# Nanobody substitutions against a DUF2284 protein

The target is the DUF2284 domain-containing protein of *Eubacterium callanderi*.

Target sequence: MKNRIDELIKKYQFWEVVSIQPSQIQIKKEIRKLCEKNDCGQYGKNYMCPPAVGSLEDYEKRVNTYKKGLLLSQVFKIESRMDYRRMKEVLEEFGQNMKEFHLEIKQSGIDGDVYSAGHCTLCKKCAILSEQPCRFPEFAMPSLEAAGIDVVKLSSDSGLMYNNGADSFTMIGLLLYND

Starting nanobody, numbered sequentially: QVQLQESGGGLVQAGGSLRLSCAASERIFDFFGMGWFRQGPGKEREFAAAIEVIGGSTYYADSVKGRFTISRDNDKNTVYLQMNSLKPDDTAVYYCAASLRYRRGGYYEESLYDYWGQGTQVTVSS

This is the structural model for those sequences.
């Protein structure tokens, strides 16, 4: 199991991976409220976003079912954070990478959850917009913010490097799992 | 609580060999990497060698390439540094280190390593 995860870490070219204890993850209302400010435009438009994403109490319970955690980063080259087209590409590329990583974790029989940056992107338009059930409930991934997880604090506490240079942007995901 | 214990240091003549051992109190496959650093008299501590716990890839400082070999025995929770063709400049305290983190291309950096041993003295006489 650890061997398979290490293979996937190399396959997806994660820049840094840090072991954390899931029991140290704090689920915070103020982090969920950042998601509810709707800066990404997905509030109420996606099953993995508030309000449909579920309660913070449920996520606290889910996190506490796992004994092992990994913070995983990818570093993307950028010329400027003001290049919004490039920043959108980075978010989309990271999201696709984390989706594929999540699928491979599940296909390997690993008992685990994957959390990503940004909203669920399994569908071009979420089924919630047409009042239909989620098309892929077993593969939908909430963001760290929607789950109430302060990824900046978690990175700082674990020593994961958030700033990897002025010409780069760091994206961070989380794997929680049992052996 | 991870504890690392080095052994195998000592006095050796130039051209000789020593093998250092580092025994870990925890299973070593719970780490991403283990390595050896060394600090000579009046010098900064420097990278010598590292091994990825899974996959077994090895890394060496230029100053020791071809002379030092790092290896592991997962069953014994032990990492080894075989040091051959020793030179007086190899005189140093050698520290074992272990990491709960993986960073691409970062094995030479001390900041990668979370746990450190007490060190073992290696003295190479001319």
């Amino acid at each position: 199991m650890k061997n398979r995860i290490d293979e996937l870490i190399k396959k997806y070219q994660f820049w840094e991976v840090v072991s954390i204890q899931p029991s140290q993850i704090q689920i915070k209302k103020e982090i969920r409220k950042l998601c509810e400010k709707n800066d990404c435009g997905q509030y109420g438009k996606n099953y993995m976003c508030p309000p449909a994403v579920g309660s913070l109490e449920d996520y606290e319970k889910r996190v506490n079912t796992y004994k092992k955690g990994l913070l995983l980063s990818q570093v993307f080259k950028i010329e400027s954070r003001m290049d919004y087209r490039r920043m959108k590409e980075v978010l989309e590329e990271f999201g696709q990478n984390m989706k594929e990583f999540h699928l491979e974790i599940k296909q390997s029989g690993i008992d685990g959850d994957v959390y990503s940056a940004g909203h669920c992107t399994l569908c071009k338009k979420c089924a919630i917009l047409s009042e239909q059930p989620c098309r892929f409930p077993e593969f939908a991934m909430p963001s760290l913010e929607a789950a109430g997880i302060d990824v900046v604090k978690l990175s700082s506490d674990s020593g994961l490097m958030y700033n990897n240079g002025a010409d780069s942007f760091t994206m961070i995901g989380l794997l929680l799992y049992n052996d | 609580q991870v504890q690392l214990q080095e052994s195998g240091g000592g006095l050796v003549q130039a051209g000789g060999s020593l093998r250092l051992s580092c025994a870990a109190s925890e299973r070593i496959f719970d780490f991403f990497g283990m390595g050896w650093f060394r600090q000579g008299p009046g010098k900064e501590r420097e990278f010598a060698a590292a091994i990825e716990v899974i996959g077994g890839s090895t890394y060496y400082a230029d100053s020791v390439k071809g002379r030092f070999t790092i290896s592991r025995d997962n069953d014994k929770n032990t990492v080894y540094l075989q040091m051959n063709s020793l030179k007086p400049d190899d005189t140093a305290v050698y520290y074992c280190a272990a990491s709960l983190r993986y960073r691409r291309g970062g094995y030479y950096e001390e900041s990668l390593y979370d746990y450190w041993g007490q060190g073992t003295q290696v003295t190479v006489s001319s």

All structures and changes in binding described here are computed, not measured.

## 1. F29D and I54V

The binder's Phe29 (CDR1) grazes target Lys2, and its Ile54 (CDR2) rests against target Asn3 and Asp6. Is this variant worth synthesizing for tighter binding?

Likely so: it is predicted to bind better and becomes the incumbent. Asp29 makes a backbone hydrogen bond with Lys2, while Val54 keeps both neighbours. An acid may suit the nearby lysine, though either substitution could be responsible.

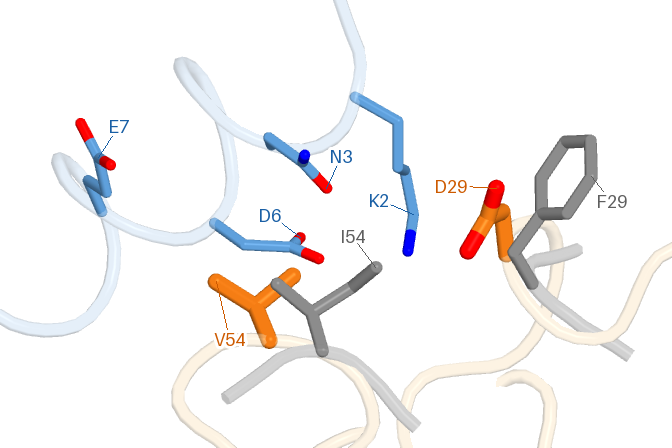
F29D and I54V, old side chains gray and new ones orange, beside target Lys2, Asn3 and Asp6 in blue. The close-ups each come from a single predicted structure, whose polar contacts are dashed; the text counts only contacts that most of the models share.

## 2. Y102T

The binder's Tyr102 (CDR3) touches target Ile9 and Val17, pairing backbones with the latter. Would threonine make a poorer binder?

No, a better one by prediction, and it is carried forward. Thr102 loses Ile9 but keeps both interactions with Val17. Threonine's preference for extended backbones may suit this strand pairing.

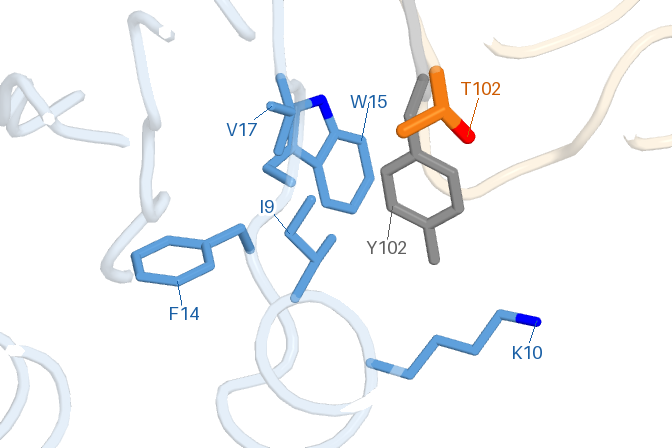
Y102T beside target Ile9, Trp15 and Val17.

## 3. V53W, L100Y and T102Y

In the binder, Val53 has no steady contact, Leu100 touches target Ser19 and makes backbone hydrogen bonds there, and Thr102 pairs with target Val17. Where does this variant land relative to the incumbent?

Far above it in predicted binding, so it takes over. Tyr100 keeps the Ser19 interactions, Tyr102 regains target Ile9, and Trp53 only brushes target Lys2 and Asp6. Binder Phe31 gains a backbone hydrogen bond with Lys2 and binder Val54 reaches Ile9, although binder Glu52 loses its salt bridge to target Lys10. Better burial of Ile9 may contribute, but no single substitution can be credited.

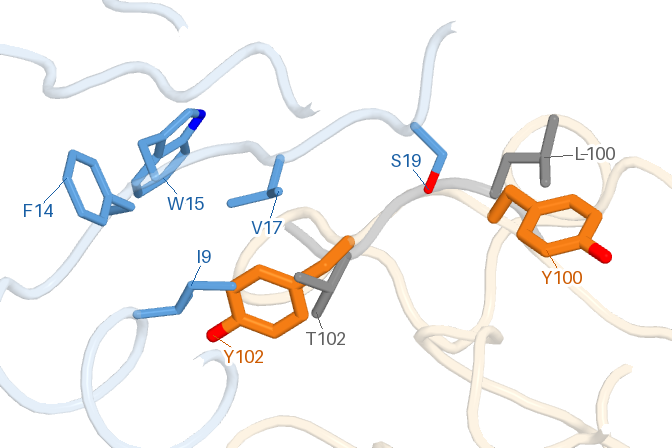
L100Y and T102Y beside target Ile9, Val17 and Ser19.

## 4. W53D and R103V

Binder Trp53 skims target Lys2 and Asp6; binder Arg103 lies against target Trp15 and forms a salt bridge with target Glu16. Which way does affinity move?

Sharply downward in the prediction, with no reliable pose. Removing the bridge and placing an acid near Asp6 are both plausible costs.

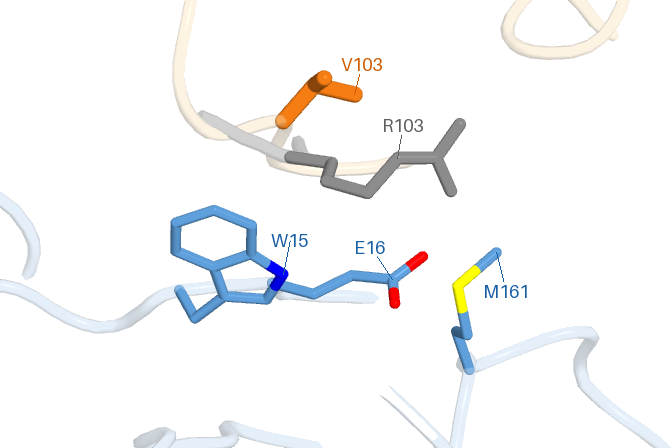
R103V, laid onto the incumbent's pose, beside target Trp15 and Glu16.

## 5. F32Y

The binder's Phe32 (CDR1) nestles among target Lys2, Ile9, Val17 and Leu70. How would you characterise the effect of tyrosine?

Predicted binding is greatly impaired. Tyr32 keeps the same neighbours, so the contacts do not explain the loss; perhaps its hydroxyl is costly to bury in this mostly nonpolar patch.

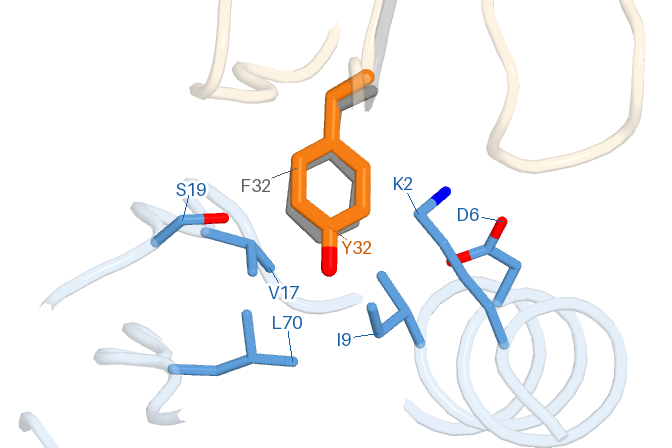
F32Y among target Lys2, Ile9, Val17 and Leu70.

## 6. F32W, Y102P and R103Y

The binder's Phe32 fills the nonpolar patch, its Tyr102 pairs with target Val17, and its Arg103 bridges to target Glu16. Do these substitutions hurt or help?

They are predicted to hurt badly, and the pose is uncertain. Proline lacks the amide hydrogen used in strand pairing, one possible cause among several.

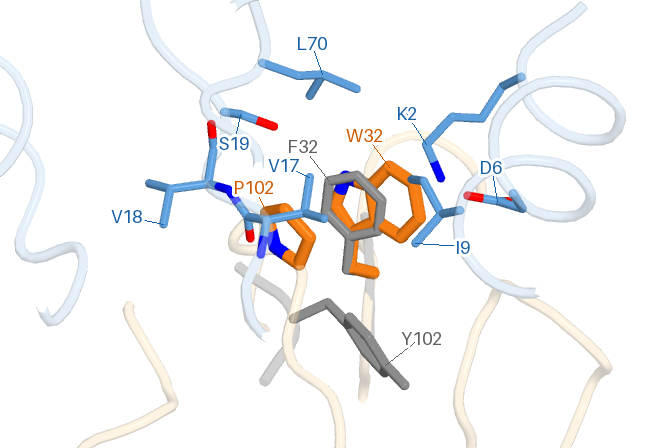
F32W and Y102P, laid onto the incumbent's pose, near target Ile9, Val17 and Leu70.

## 7. D29S, F32L and Y102I

Binder Asp29 hydrogen-bonds with target Lys2, while binder Phe32 and Tyr102 both cover target Ile9 and Val17. Is this variant worth making?

No, it is expected to bind far worse. Ser29 disengages, Leu32 shifts toward target Val18 and Ser19, and Ile102 holds only Val17. Binder Asp30 also loses its salt bridge to target Lys68. The smaller side chains probably leave Ile9 poorly covered.

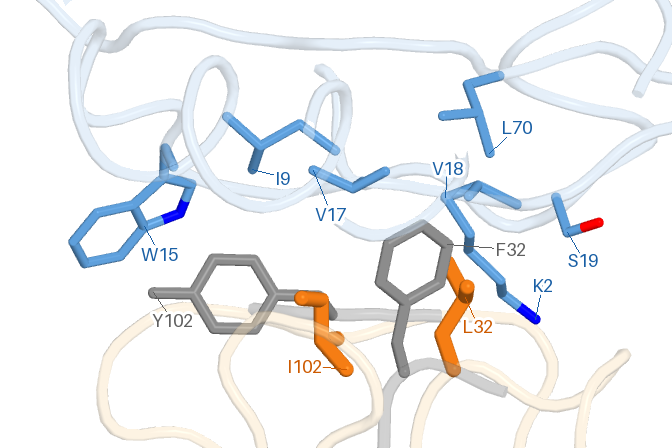
F32L and Y102I near target Ile9, Val17 and Ser19.

## 8. D30S and G55Q

Binder Asp30 bridges to target Lys68 but sits near the like charge of target Asp179; binder Gly55 grazes target Lys10. Would this variant be a poorer binder?

Yes, a much poorer one as modelled. Gln55 leans on Lys10, while Ser30 merely brushes target Lys2. The lost bridge may outweigh any relief from repulsion, though glutamine could also be costly.

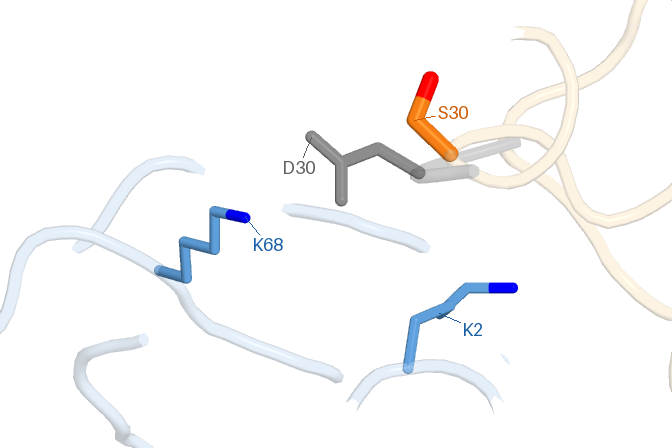
D30S with target Lys2 and Lys68.

## 9. F32Y, Y100G and R101Y

The binder's Phe32 occupies the nonpolar patch and its Tyr100 pairs with target Ser19. Its Arg101 touches target Val18 and hydrogen-bonds to the backbone of target Gly159. Where does this variant land?

Far below the incumbent in predicted binding, without a dependable pose. F32Y is damaging alone, and glycine may additionally loosen CDR3.

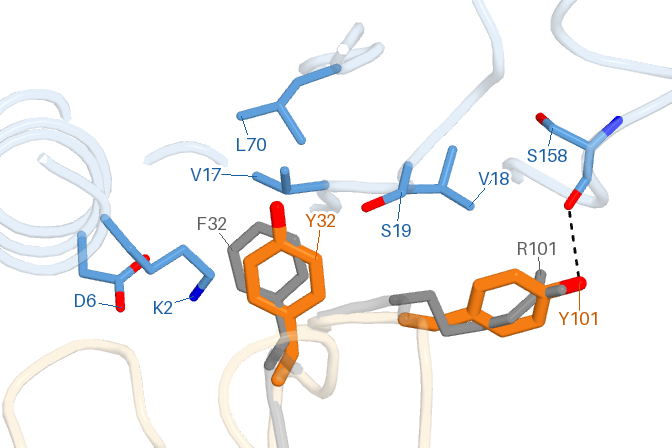
F32Y and R101Y near target Val17, Val18 and Ser158.

## 10. F32W

Binder Phe32 sits against target Lys2, Ile9, Val17 and Leu70. Which way does a larger ring move affinity?

Steeply downward, by prediction. Trp32 keeps those neighbours and hydrogen-bonds to target Ser19, but binder Tyr100 loses a backbone hydrogen bond to that serine. The indole may disturb the adjacent strand pairing.

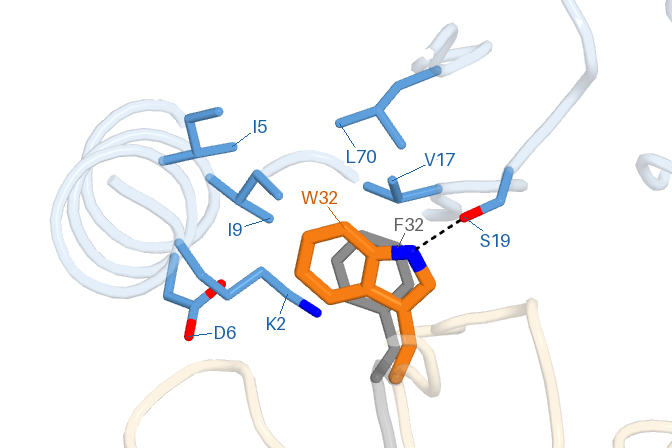
F32W among target Ile9, Val17, Ser19 and Leu70.

## 11. D30G, V54I and G55F

The binder's Asp30 bridges to target Lys68, its Val54 contacts target Ile9 and Lys10, and its Gly55 skims Lys10. What is the binding outcome?

Severely impaired binding is predicted. Ile54 adds target Asp6 and Phe55 rests on Lys10, but Gly30 cannot form the bridge, and binder Tyr102 leaves Ile9. As in variant 8, the effects at positions 30 and 55 cannot be separated.

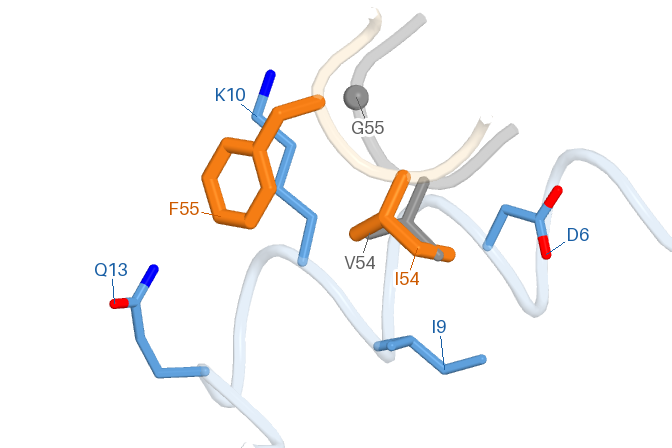
V54I and G55F beside target Asp6, Ile9 and Lys10.

## 12. F32H

Binder Phe32 covers the target's nonpolar patch. Does histidine hurt or help?

It hurts predicted binding greatly. His32 trades that packing for a hydrogen bond to target Ser19, and binder Tyr100 again loses a bond there. Together with tyrosine and tryptophan, this suggests the site prefers a wholly nonpolar ring.

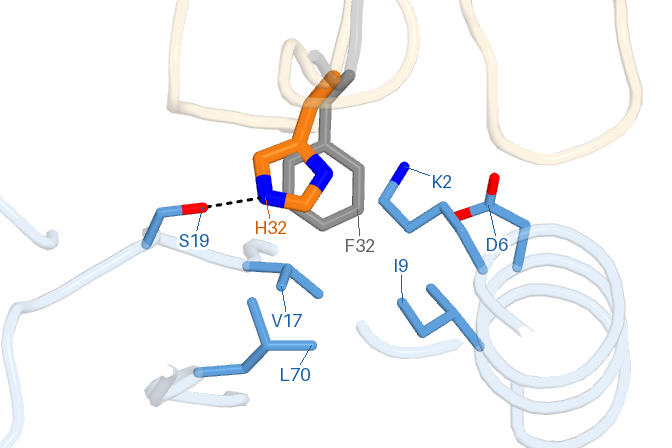
F32H among target Ile9, Val17, Ser19 and Leu70.

## 13. V54D, Y100L and R103T

The binder's Val54 touches target Ile9 and Lys10, its Tyr100 pairs with target Ser19, and its Arg103 engages target Trp15 and Glu16. Does this variant merit synthesis?

No, its computed binding is far worse. Asp54 makes a backbone hydrogen bond with Lys10 but approaches the negative target Asp6, while Leu100 and Thr103 scarcely reach the strand. Repulsion and lost pairing probably outweigh new salt bridges from binder Glu52 and Arg101.

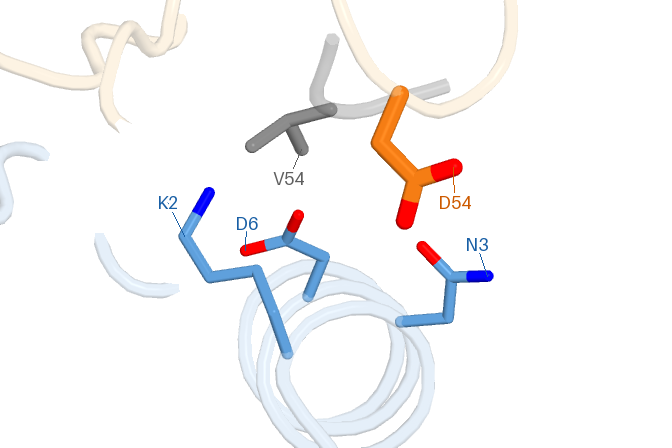
V54D near target Lys2, Asn3 and Asp6, with the incumbent laid onto the new pose.

## 14. W53N

Binder Trp53 makes only glancing contact with target Lys2 and Asp6. Suppose asparagine replaces it: is the binder poorer?

Yes, far poorer in the prediction. Asn53 grazes the same residues, but binder Asp29 and Phe31 lose their backbone hydrogen bonds with Lys2. Tryptophan may act indirectly, propping CDR1 in position.

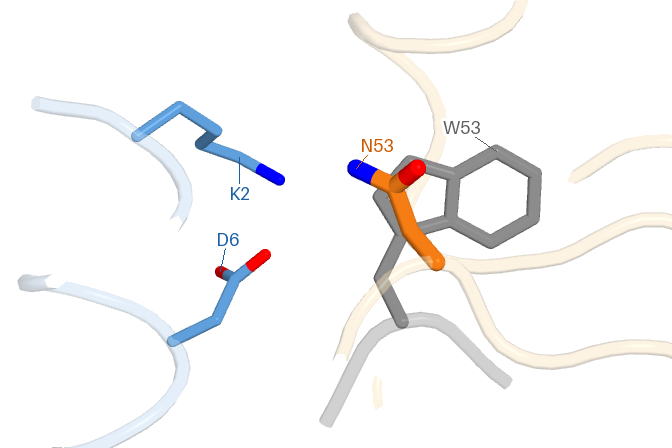
W53N beside target Lys2 and Asp6.

## 15. R103N

Binder Arg103 lies along target Trp15 and Glu16, pairing charges with the latter. Where does this variant stand against the incumbent?

Below it in predicted binding. Asn103 hardly reaches either residue, and binder Arg104 loses contact with target Gln13. Arginine's length and charge probably both matter.

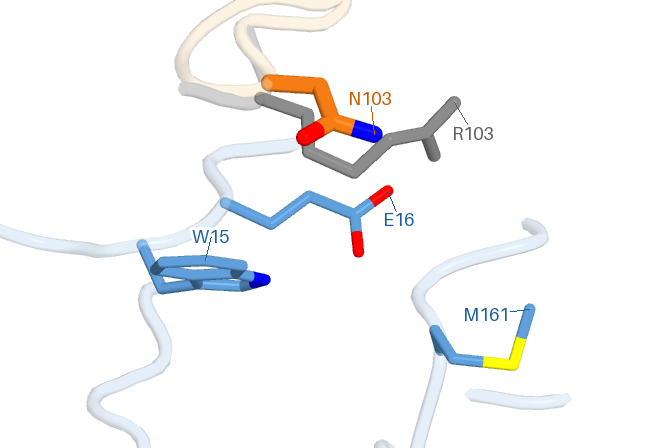
R103N beside target Trp15, Glu16 and Met161.

## 16. D30S, F32I and Y102F

Binder Asp30 bridges to target Lys68, and binder Phe32 and Tyr102 share target Ile9 and Val17. In which direction does affinity go?

A long way down, as computed, and no trustworthy pose emerges. Losing the bridge and the ring at position 32 may be responsible.

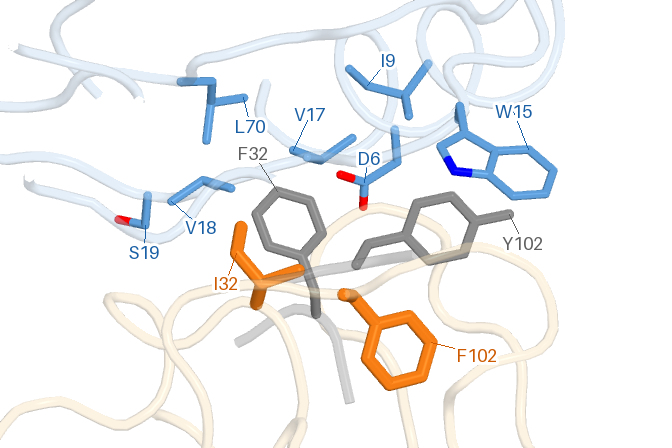
F32I and Y102F near target Ile9, Val17 and Leu70.

## 17. V54F and R104L

Binder Val54 contacts target Ile9 and Lys10. Binder Arg104 touches target Gln13 and Trp15, pairing backbones with Trp15. How does binding fare?

It is predicted to be heavily impaired. Leu104 keeps Trp15 but loses Gln13. Phe54 spreads across target Lys2, Ile5, Asp6 and Ile9, while binder Phe31 and Phe32 lose their hold on Lys2, suggesting that the new ring crowds CDR1.

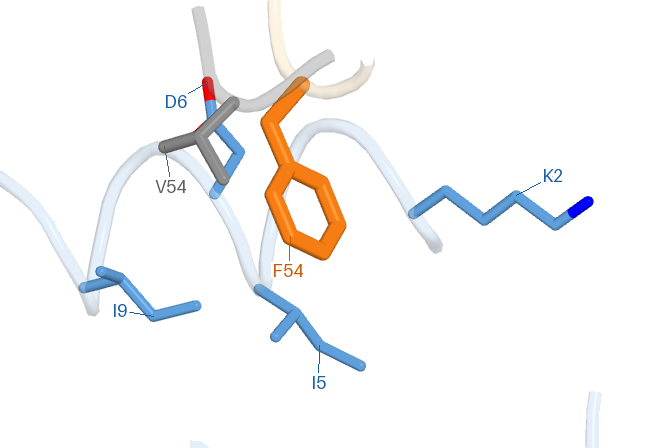
V54F near target Lys2, Ile5, Asp6 and Ile9, with the incumbent laid onto the new pose.

## What this target wants

Variant 3 is the best design, predicted to bind far better than the start, with a confidently modelled interface. It carries F29D, V53W, I54V and L100Y.

Final sequence: QVQLQESGGGLVQAGGSLRLSCAASERIDDFFGMGWFRQGPGKEREFAAAIEWVGGSTYYADSVKGRFTISRDNDKNTVYLQMNSLKPDDTAVYYCAASYRYRRGGYYEESLYDYWGQGTQVTVSS

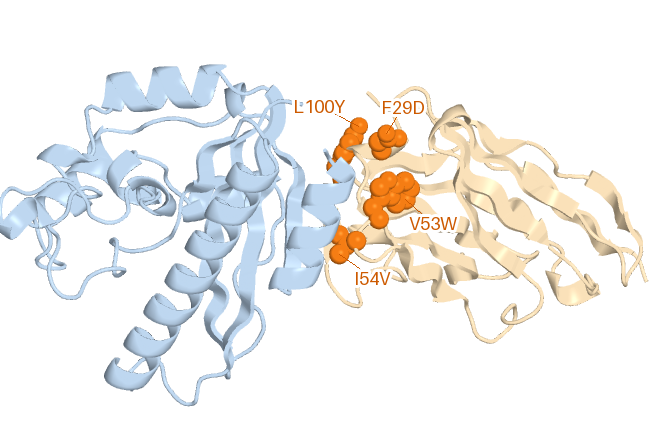
The final complex, target pale blue and binder pale orange, with side chains that differ from the start as orange spheres.

The predictions favor a CDR3 whose backbone at positions 100, 102 and 104 pairs with target Ser19, Val17 and Trp15. Tyrosine serves at 100, tyrosine or threonine can serve at 102 depending on context, and the long, positive Arg103 suits target Glu16.

Elsewhere in the binder, they favor Phe32 on the nonpolar patch and bulky Trp53, despite its scant contact. Evidence from combined substitutions also supports Asp29 near target Lys2, Asp30 facing target Lys68, and compact Val54 and Gly55.

They disfavor polar or larger rings at 32 and asparagine at 53 or 103, and, less certainly, proline in the paired strand or an acid or large ring at 54.